# Side-chain preferences of a minibinder against ribonuclease VapC

The target is bacterial ribonuclease VapC.

Target sequence: MPFVVDASVSATWLLPDEGNLVASAAYERLLTDHAIVPSLWWFEMCNIFLTNVRRGRVTREQADRALALLADLPIAIDPAPDHERLMRLARAHGLTAYDAAYLALAVRDGVPLVTMDQALHQAAVAEGCAFRS

Starting binder sequence: MKFDKIYYLSVEFSYKRFIKAKKKSKNDKESRAITKANLRFLYNALVLWTGYVDDEEIKELLKEVEEELKEYDKED

This is the structural model for those sequences.
């Protein structure tokens, strides 16, 4: 069964010292399945690495290598948002449009959503699509 | 614990992809290119993680993968 993953979980797969049980369980799922993400996810991932380089946590070379690895993982980018579902979920759960994009994808496809953001996780629980590790 | 060390999962994933490609190789240009691409993916994962962590097992695997990748590069 595929799953939706957000940028916060995806980043733990490629940065030092960010391991946790949820992120590891999601990565292990990639051994047998694929992840699905909205197109904004790629921009979020690039921004995460730009920030980590600026703050000296990783080198530019490490960031470039991490993003290349990420681009080659079994992660399918969904090209088109369902704006009506997105807006309904954002309003119902008090989410930003960015967070609602992930939830809308999980609800549309009936698949689990993996996130470390508490507000987004609670919304996924309410919609019956929270990831179980 | 395995799940506490994300880099073991990263390396395991990369290694399994490479071995699967190698096992399916018909030793023609296309299947060798696919195998080389997956070997390069494994190499990149090992370089990333050996840059983050001091782990002798993945350092040893990196050395083996570097040597094998050189053999594929000679054919280009």
């Amino acid at each position: 069964m595929p799953f939706v993953v957000d940028a916060s979980v995806s980043a733990t797969w490629l940065l030092p010292d960010e391991g946790n049980l949820v992120a590891s369980a999601a990565y292990e799922r990639l051994l047998t399945d694929h992840a699905i993400v909205p197109s904004l996810w790629w921009f979020e991932m690039c921004n995460i690495f730009l920030t980590n380089v600026r703050r000296g946590r990783v080198t530019r070379e490490q960031a470039d290598r991490a993003l290349a690895l990420l681009a080659d993982l079994p992660i399918a980018i969904d090209p088109a948002p369902d704006h009506e579902r997105l807006m309904r979920l954002a309003r119902a759960h008090g989410l930003t449009a960015y967070d609602a994009a992930y939830l809308a994808l999980a609800v549309r496809d009936g698949v689990p959503l993996v996130t470390m953001d508490q507000a987004l996780h609670q919304a996924a629980v309410a919609e019956g699509c929270a990831f179980r590790s | 614990m395995k799940f506490d060390k994300i880099y073991y999962l990263s390396v395991e994933f990369s290694y399994k992809r490479f071995i699967k490609a190698k096992k399916k190789s018909k030793n023609d240009k296309e299947s060798r290119a696919i195998t080389k691409a997956n070997l390069r993916f494994l190499y990149n994962a090992l370089v990333l993680w050996t840059g983050y962590v001091d782990d002798e097992e993945i350092k040893e695997l990196l050395k083996e993968v570097e040597e094998e990748l050189k053999e594929y590069d000679k054919e280009d």

All structures and effects on binding described here are computed predictions, and none comes from a laboratory measurement.

## The contact faces of the first and second helices

The first trial applies N44D+A45V+T50S to the starting design, which serves as the parent sequence. In the binder's second helix, Asn44 hydrogen-bonds to target Arg65, Ala45 rests on target Leu69, and Thr50 has no lasting contact. The variant ranks about the same and is not kept. Asp44 forms a salt bridge with Arg65 and Val45 still meets Leu69, so this patch appears to accept a negative charge and a little more bulk.

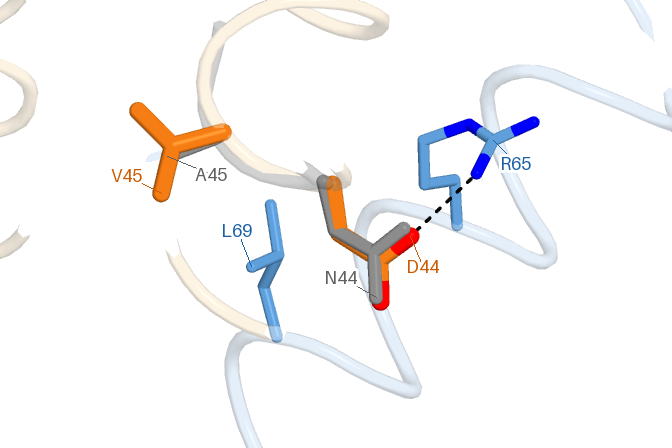
N44D and A45V beside target Arg65 and Leu69, with old side chains in gray, new ones in orange and target residues in blue. These views use one predicted model apiece and draw its polar contacts as dashes; only those that persist from model to model count as bonds in the text.

In I6E+A45V+E68L, A45V returns alongside mutations of binder Ile6, a loop residue lying against target Trp13, Ser24 and Tyr27, and Glu68, outside the interface. The combination is predicted to be harmless but is not adopted. Glu6 only grazes target Leu21, which suggests that the isoleucine's packing is dispensable.

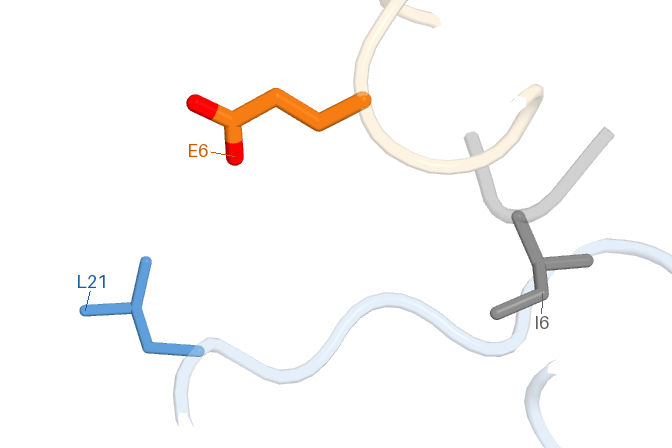
I6E near target Leu21, with the old binder superposed on the new pose.

F13S+A45V+L48V alters both helices. Binder Phe13, in the first, sits among target Tyr27, Leu30, Leu31, Leu73 and Pro74, while Leu48 covers target Gln62 and Ala66 and shares Leu69 with Ala45. This design ranks far worse and cannot be placed reliably on the target. Since A45V was tolerated earlier, the loss of hydrophobic bulk at position 13, 48 or both is the likely cause.

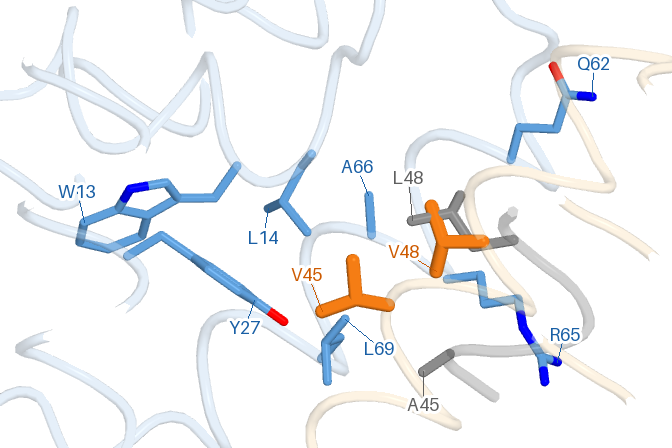
L48V and A45V with target residues including Gln62, Ala66 and Leu69.

I6M+F13T+L48Q changes the binder's loop isoleucine and puts polar groups where Phe13 meets target Tyr27 and Leu48 meets target Leu69. The predicted effect is strongly negative. Again no dependable binding mode emerges, plausibly because threonine and glutamine cover these largely nonpolar surfaces poorly.

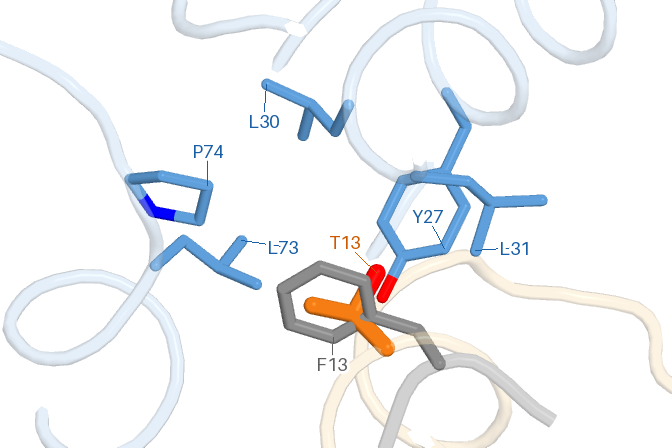
F13T, superposed on the earlier pose, among target Tyr27, Leu30, Leu31, Leu73 and Pro74.

S10L+F13I+W49R mutates binder Phe13 together with Ser10, which also touches target Tyr27, and Trp49, which brushes target Trp13, Leu14 and Leu15. The variant is expected to be a much weaker binder. Ile13 reaches only target Leu31, Leu10 makes marginal contact and Arg49 finds no stable partner. Hydrophobicity alone may be insufficient at position 13, although any of the mutations could contribute.

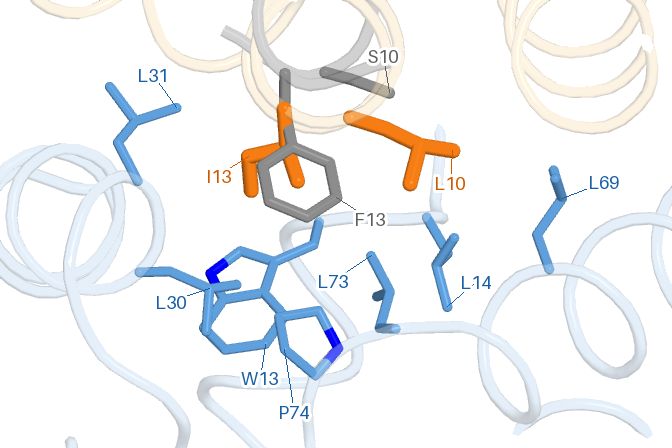
F13I and S10L with target residues including Leu14, Leu31 and Leu69.

L9N+F13V+W49V exchanges the same aromatic residues for valine and replaces binder Leu9, which lies on target Ser24 and Tyr27. The set is predicted to be very harmful. The modelled complex is too uncertain to interpret, but the result fits a need for a large side chain at position 13.

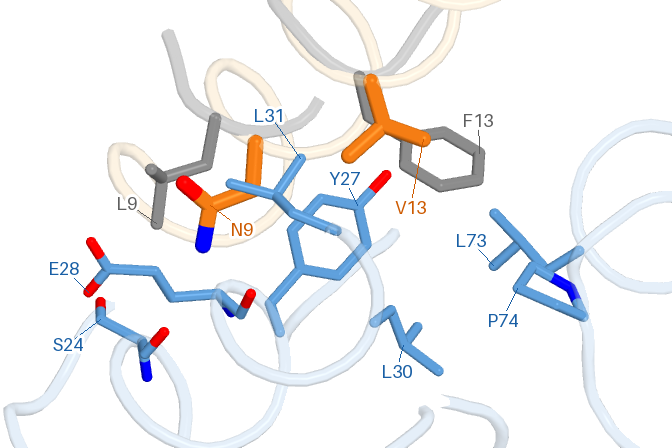
F13V and L9N, superposed on the earlier pose, near target Ser24, Tyr27 and Leu31.

D4F+V47Y introduces rings at binder Asp4, which skims target Leu21 and Ser24, and Val47, which leans on target Arg65. It ranks worse than the parent sequence. Phe4 makes no lasting contact, Tyr47 simply keeps Arg65, and binder Ile6 parts from target Trp13 and Ser24. The added bulk seems to gain no new partner.

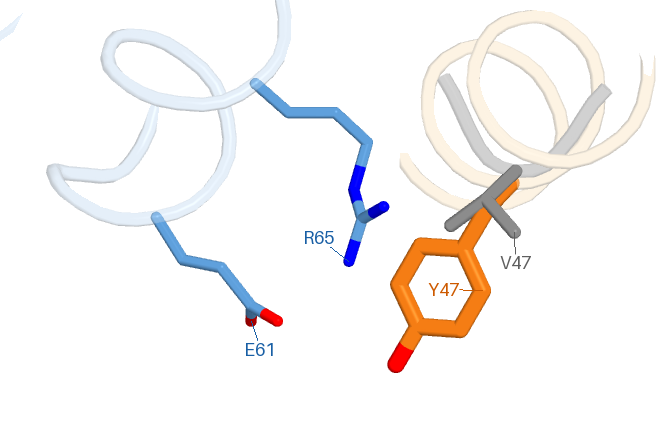
V47Y beside target Glu61 and Arg65.

F13Y+N44D adds a hydroxyl to the binder ring facing target Tyr27 and its neighboring leucines, and charges the residue hydrogen-bonded to target Arg65. The design ranks better and becomes the parent sequence. Tyr13 keeps the phenylalanine's partners except Pro74, and Asp44 forms its salt bridge. Binder Lys16 also pairs with target Glu28, and binder Lys20 bonds to the backbone of target Leu31. Because N44D brought no gain in the first trial, the tyrosine is the likelier contributor.

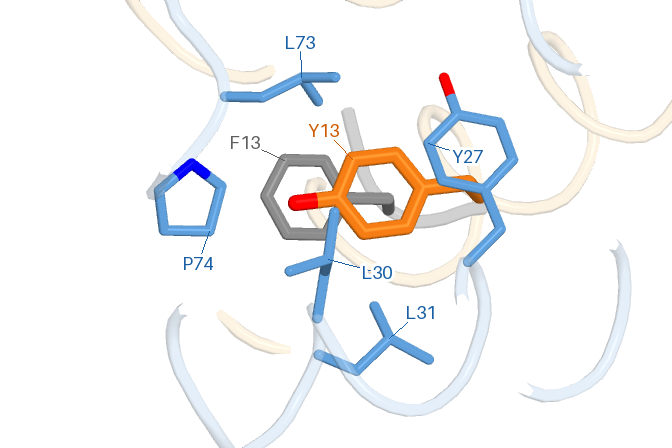
F13Y among target Tyr27, Leu30, Leu31, Leu73 and Pro74.

## The start of the first helix and the polar contacts

S10W+F41I+W49S redistributes aromatic bulk. In the parent sequence, Ser10 meets target Tyr27, Phe41 spans target Leu69, Asp72 and Leu73, and Trp49 rests on target Leu14. A much weaker binder is expected, and no reliable placement is found. Crowding at position 10 and lost packing along the second helix are both plausible explanations.

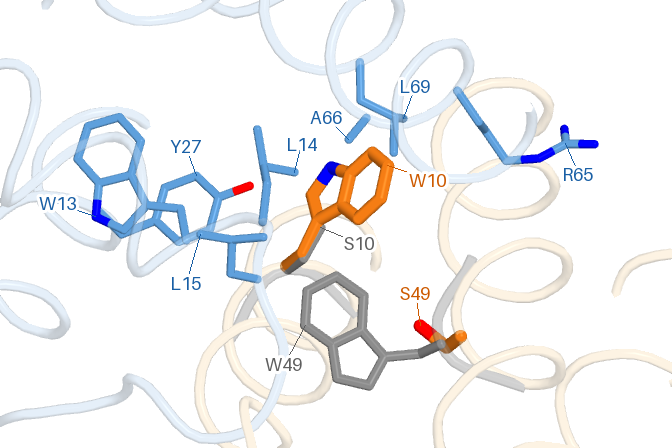
S10W and W49S, superposed on the earlier pose, near target Trp13, Leu14, Leu15 and Tyr27.

S10F+R17Y again enlarges binder Ser10 and removes Arg17, which holds target Asp72 through a salt bridge and a hydrogen bond to its backbone. The predicted effect is large and negative. Phe10 reaches target Trp13, Leu14, Tyr27 and Leu69, but Tyr17 turns to target Leu30 and Leu31, and binder Tyr13 loses Leu30 and Leu73. The new contacts apparently come at the cost of the first helix's original seating.

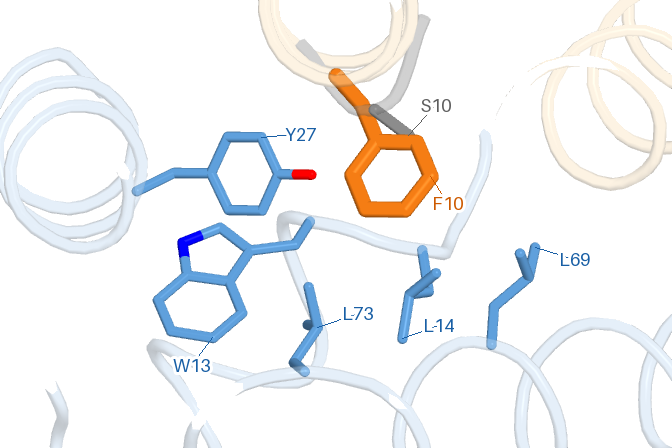
S10F among target Trp13, Leu14, Tyr27, Leu69 and Leu73.

Y7K+S10P changes binder Tyr7, a loop residue with no regular partner, and the serine beside target Tyr27. The ranking is essentially unchanged, and the parent sequence stays. Pro10 still touches Tyr27, and is probably tolerated because it is compact and lies near the start of the helix, where proline costs little.

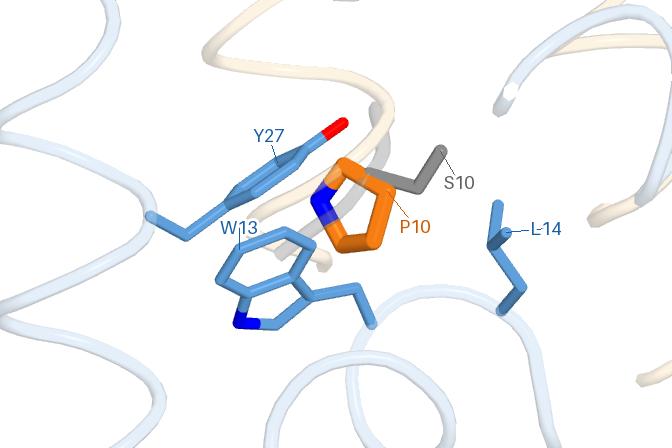
S10P beside target Trp13, Leu14 and Tyr27.

I6E+D44N replaces binder Ile6, now against target Gly19, and reverts the aspartate paired with target Arg65. The pair is predicted to be harmless and is not carried forward. Glu6 makes only glancing contact, while Asn44 substitutes a hydrogen bond for the salt bridge. Either interaction seems adequate, which further points to Tyr13 as the source of the earlier gain.

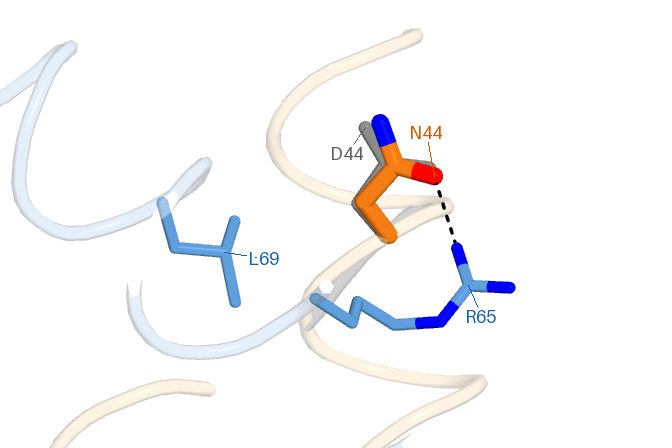
D44N beside target Arg65 and Leu69.

L9P+K20R+E60K acts on binder Leu9, against target Ser24 and Tyr27; Lys20, bonded to the backbone of target Leu31; and Glu60, outside the interface. The variant is expected to be a stronger binder and becomes the parent sequence. Pro9 lies against target Trp13 and Tyr27, Arg20 keeps the hydrogen bond while adding packing against Leu31, and binder Trp49 gains target Leu15. Proline rings often fit well against aromatic faces, but no single mutation can be credited here.

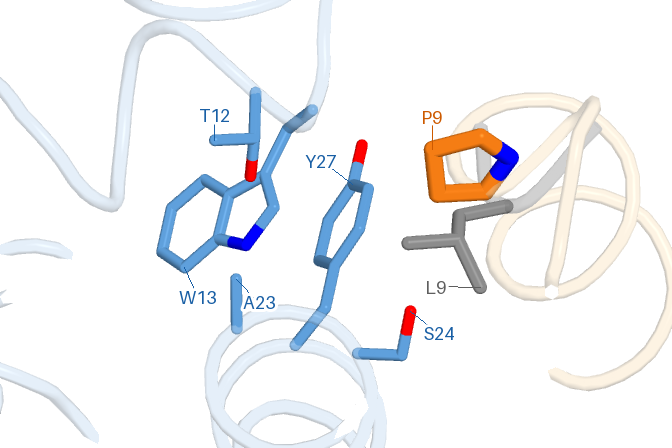
L9P with target residues including Trp13, Ser24 and Tyr27.

## The target's Leu15 to Asp17 loop and the Glu28 edge

D4L+L48G+Y52V mutates binder Asp4, now free of the target; Leu48, on target Gln62, Ala66 and Leu69; and Tyr52. That tyrosine hydrogen-bonds to the backbone of target Leu14 and lies among Leu15, Pro16, Val58 and Gln62. The design ranks far worse, with no trustworthy binding mode. It probably loses much of the second helix's packing, and glycine may also destabilize the helix itself.

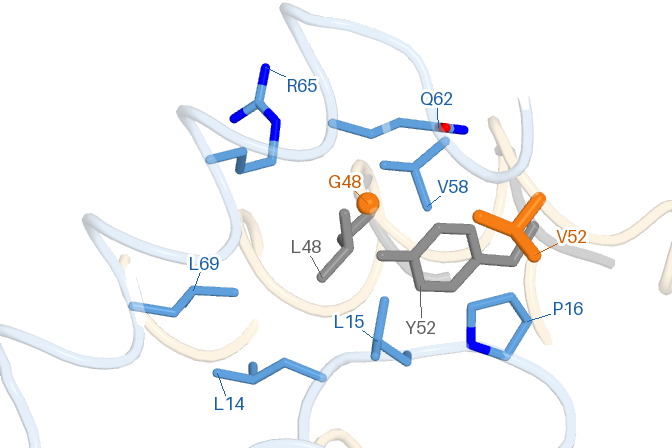
Y52V and L48G, superposed on the earlier pose, near target Leu14, Pro16, Gln62 and Leu69.

P9M+S10V+K16Y concerns the binder's first helix. Pro9 rests on target Trp13 and Tyr27, Ser10 now bonds to the backbone of that tryptophan, and Lys16 pairs with target Glu28 while touching Leu31. Together the mutations are predicted to be very harmful. Met9 shifts to Glu28, Val10 meets Tyr27 without the hydrogen bond, and Tyr16 has no stable partner. Larger residues at positions 9 and 10 may prevent the helix from sitting closely.

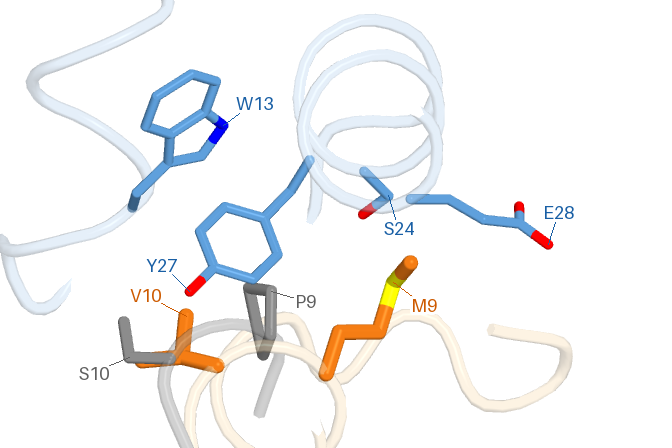
P9M and S10V near target Trp13, Ser24, Tyr27 and Glu28, with the old binder superposed on the new pose.

S10A+E12Y+V53Y removes the same serine hydroxyl and places tyrosines at binder Glu12 and Val53, neither of which steadily touches the target. The predicted effect is positive, and all three mutations enter the parent sequence. Tyr12 lies against target Glu28 and hydrogen-bonds to it, and binder Lys5 takes over the Glu28 salt bridge from Lys16. Tyr53, just beyond the second helix, covers target Pro16 and bonds to the backbone and side chain of target Asp17. Ala10 makes only light contact. The gain plausibly reflects a wider interface, perhaps aided by removing a negative charge near Glu28.

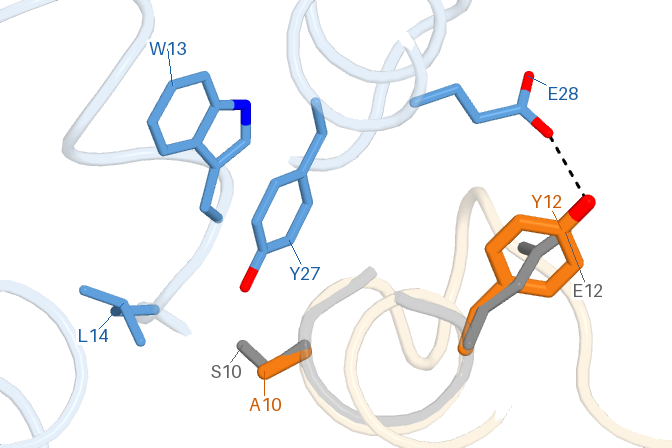
S10A and E12Y with target Trp13, Leu14, Tyr27 and Glu28.

W49F+E64I+V65A shrinks binder Trp49, now against target Leu15 and Pro16, and changes third-helix residues that lack lasting target contact. The variant ranks worse. Phe49 meets target Leu14 instead, and binder Lys5 and Tyr12 lose their polar bonds to target Glu28. The smaller ring may cover the loop less well, although effects within the binder's third helix cannot be excluded.

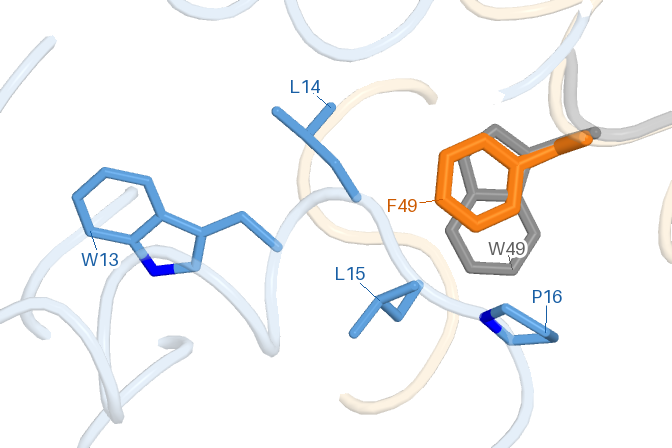
W49F beside target Trp13, Leu14, Leu15 and Pro16.

K5Q+P9I+Y13M replaces binder Lys5, paired with target Glu28; Pro9, on target Trp13 and Tyr27; and Tyr13, among target Tyr27, Leu30, Leu31 and Leu73. This is expected to be a far weaker binder. Ile9 keeps the aromatic partners, but Gln5 forms no salt bridge and Met13 misses Leu30 and Leu73. Binder Tyr12 and Arg17 also lose hydrogen bonds. The pattern again suggests that a ring at position 13 positions the first helix.

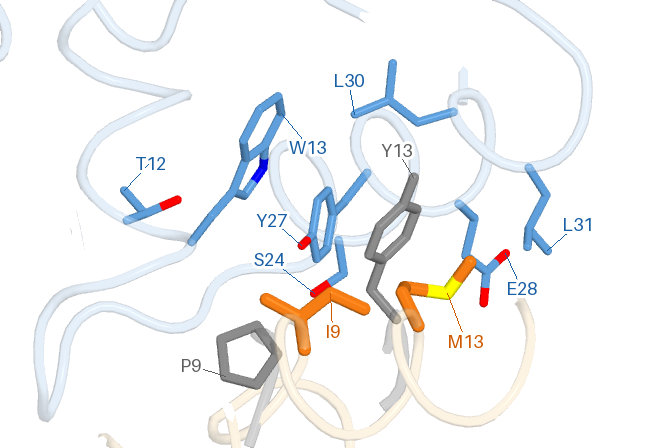
Y13M and P9I with target residues including Trp13, Tyr27, Glu28 and Leu31.

Y43R+W49F combines a mutation of binder Tyr43, which has no regular target contact, with the same replacement of the tryptophan on target Leu15 and Pro16. The predicted effect is negative. Arg43 gains no partner, and Phe49 again trades those loop residues for target Leu14. A similar result with different accompanying mutations makes W49F the probable cause.

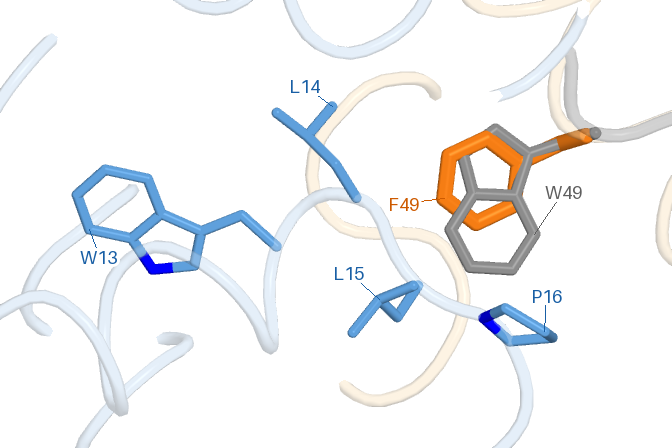
W49F with the target segment from Trp13 to Pro16.

## What the VapC surface favors

The best design ranks far better than the start, and its interface is predicted with confidence. It carries L9P+S10A+E12Y+F13Y+K20R+N44D+V53Y+E60K.

Final binder sequence: MKFDKIYYPAVYYSYKRFIRAKKKSKNDKESRAITKANLRFLYDALVLWTGYYDDEEIKKLLKEVEEELKEYDKED

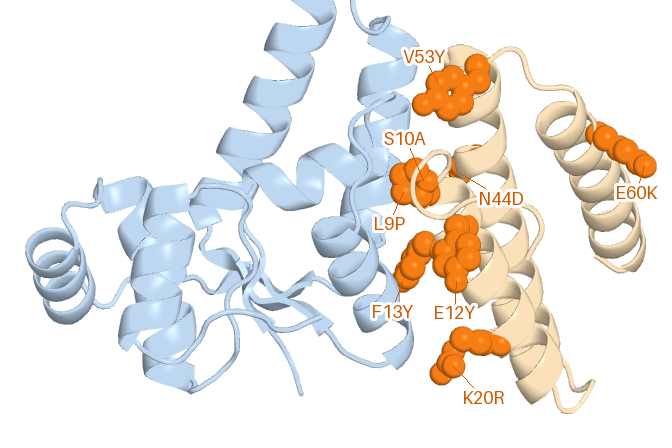
The final complex, with the target in pale blue, the binder in pale orange and side chains that differ from the start as orange spheres.

Because every trial combines mutations, the preferences of individual positions remain inferences. On the binder's first helix, the predictions favor an aromatic residue at position 13, preferably tyrosine, against target Tyr27, Leu30, Leu31 and Leu73. Compact residues suit the start of that helix: proline at 9, and alanine, serine or proline at 10. Polar contacts border this patch, with binder Arg17 holding target Asp72, and binder Tyr12 and Lys5 engaging target Glu28.

On the second helix, the predictions favor keeping the hydrophobic Phe41 and Leu48 over target Leu69, with either aspartate or asparagine at 44 facing target Arg65. The target's Leu15 to Asp17 loop is best served by large aromatic residues, namely binder Trp49, Tyr52 and Tyr53, with the tyrosines supplying hydrogen bonds as well as packing.

The predictions disfavor designs with a nonaromatic residue at 13, a bulky or branched one at 10, a small or polar one at 48, or a replacement for Trp49. Binder positions 6, 7 and 45 appear more permissive, at least toward the substitutions tolerated here.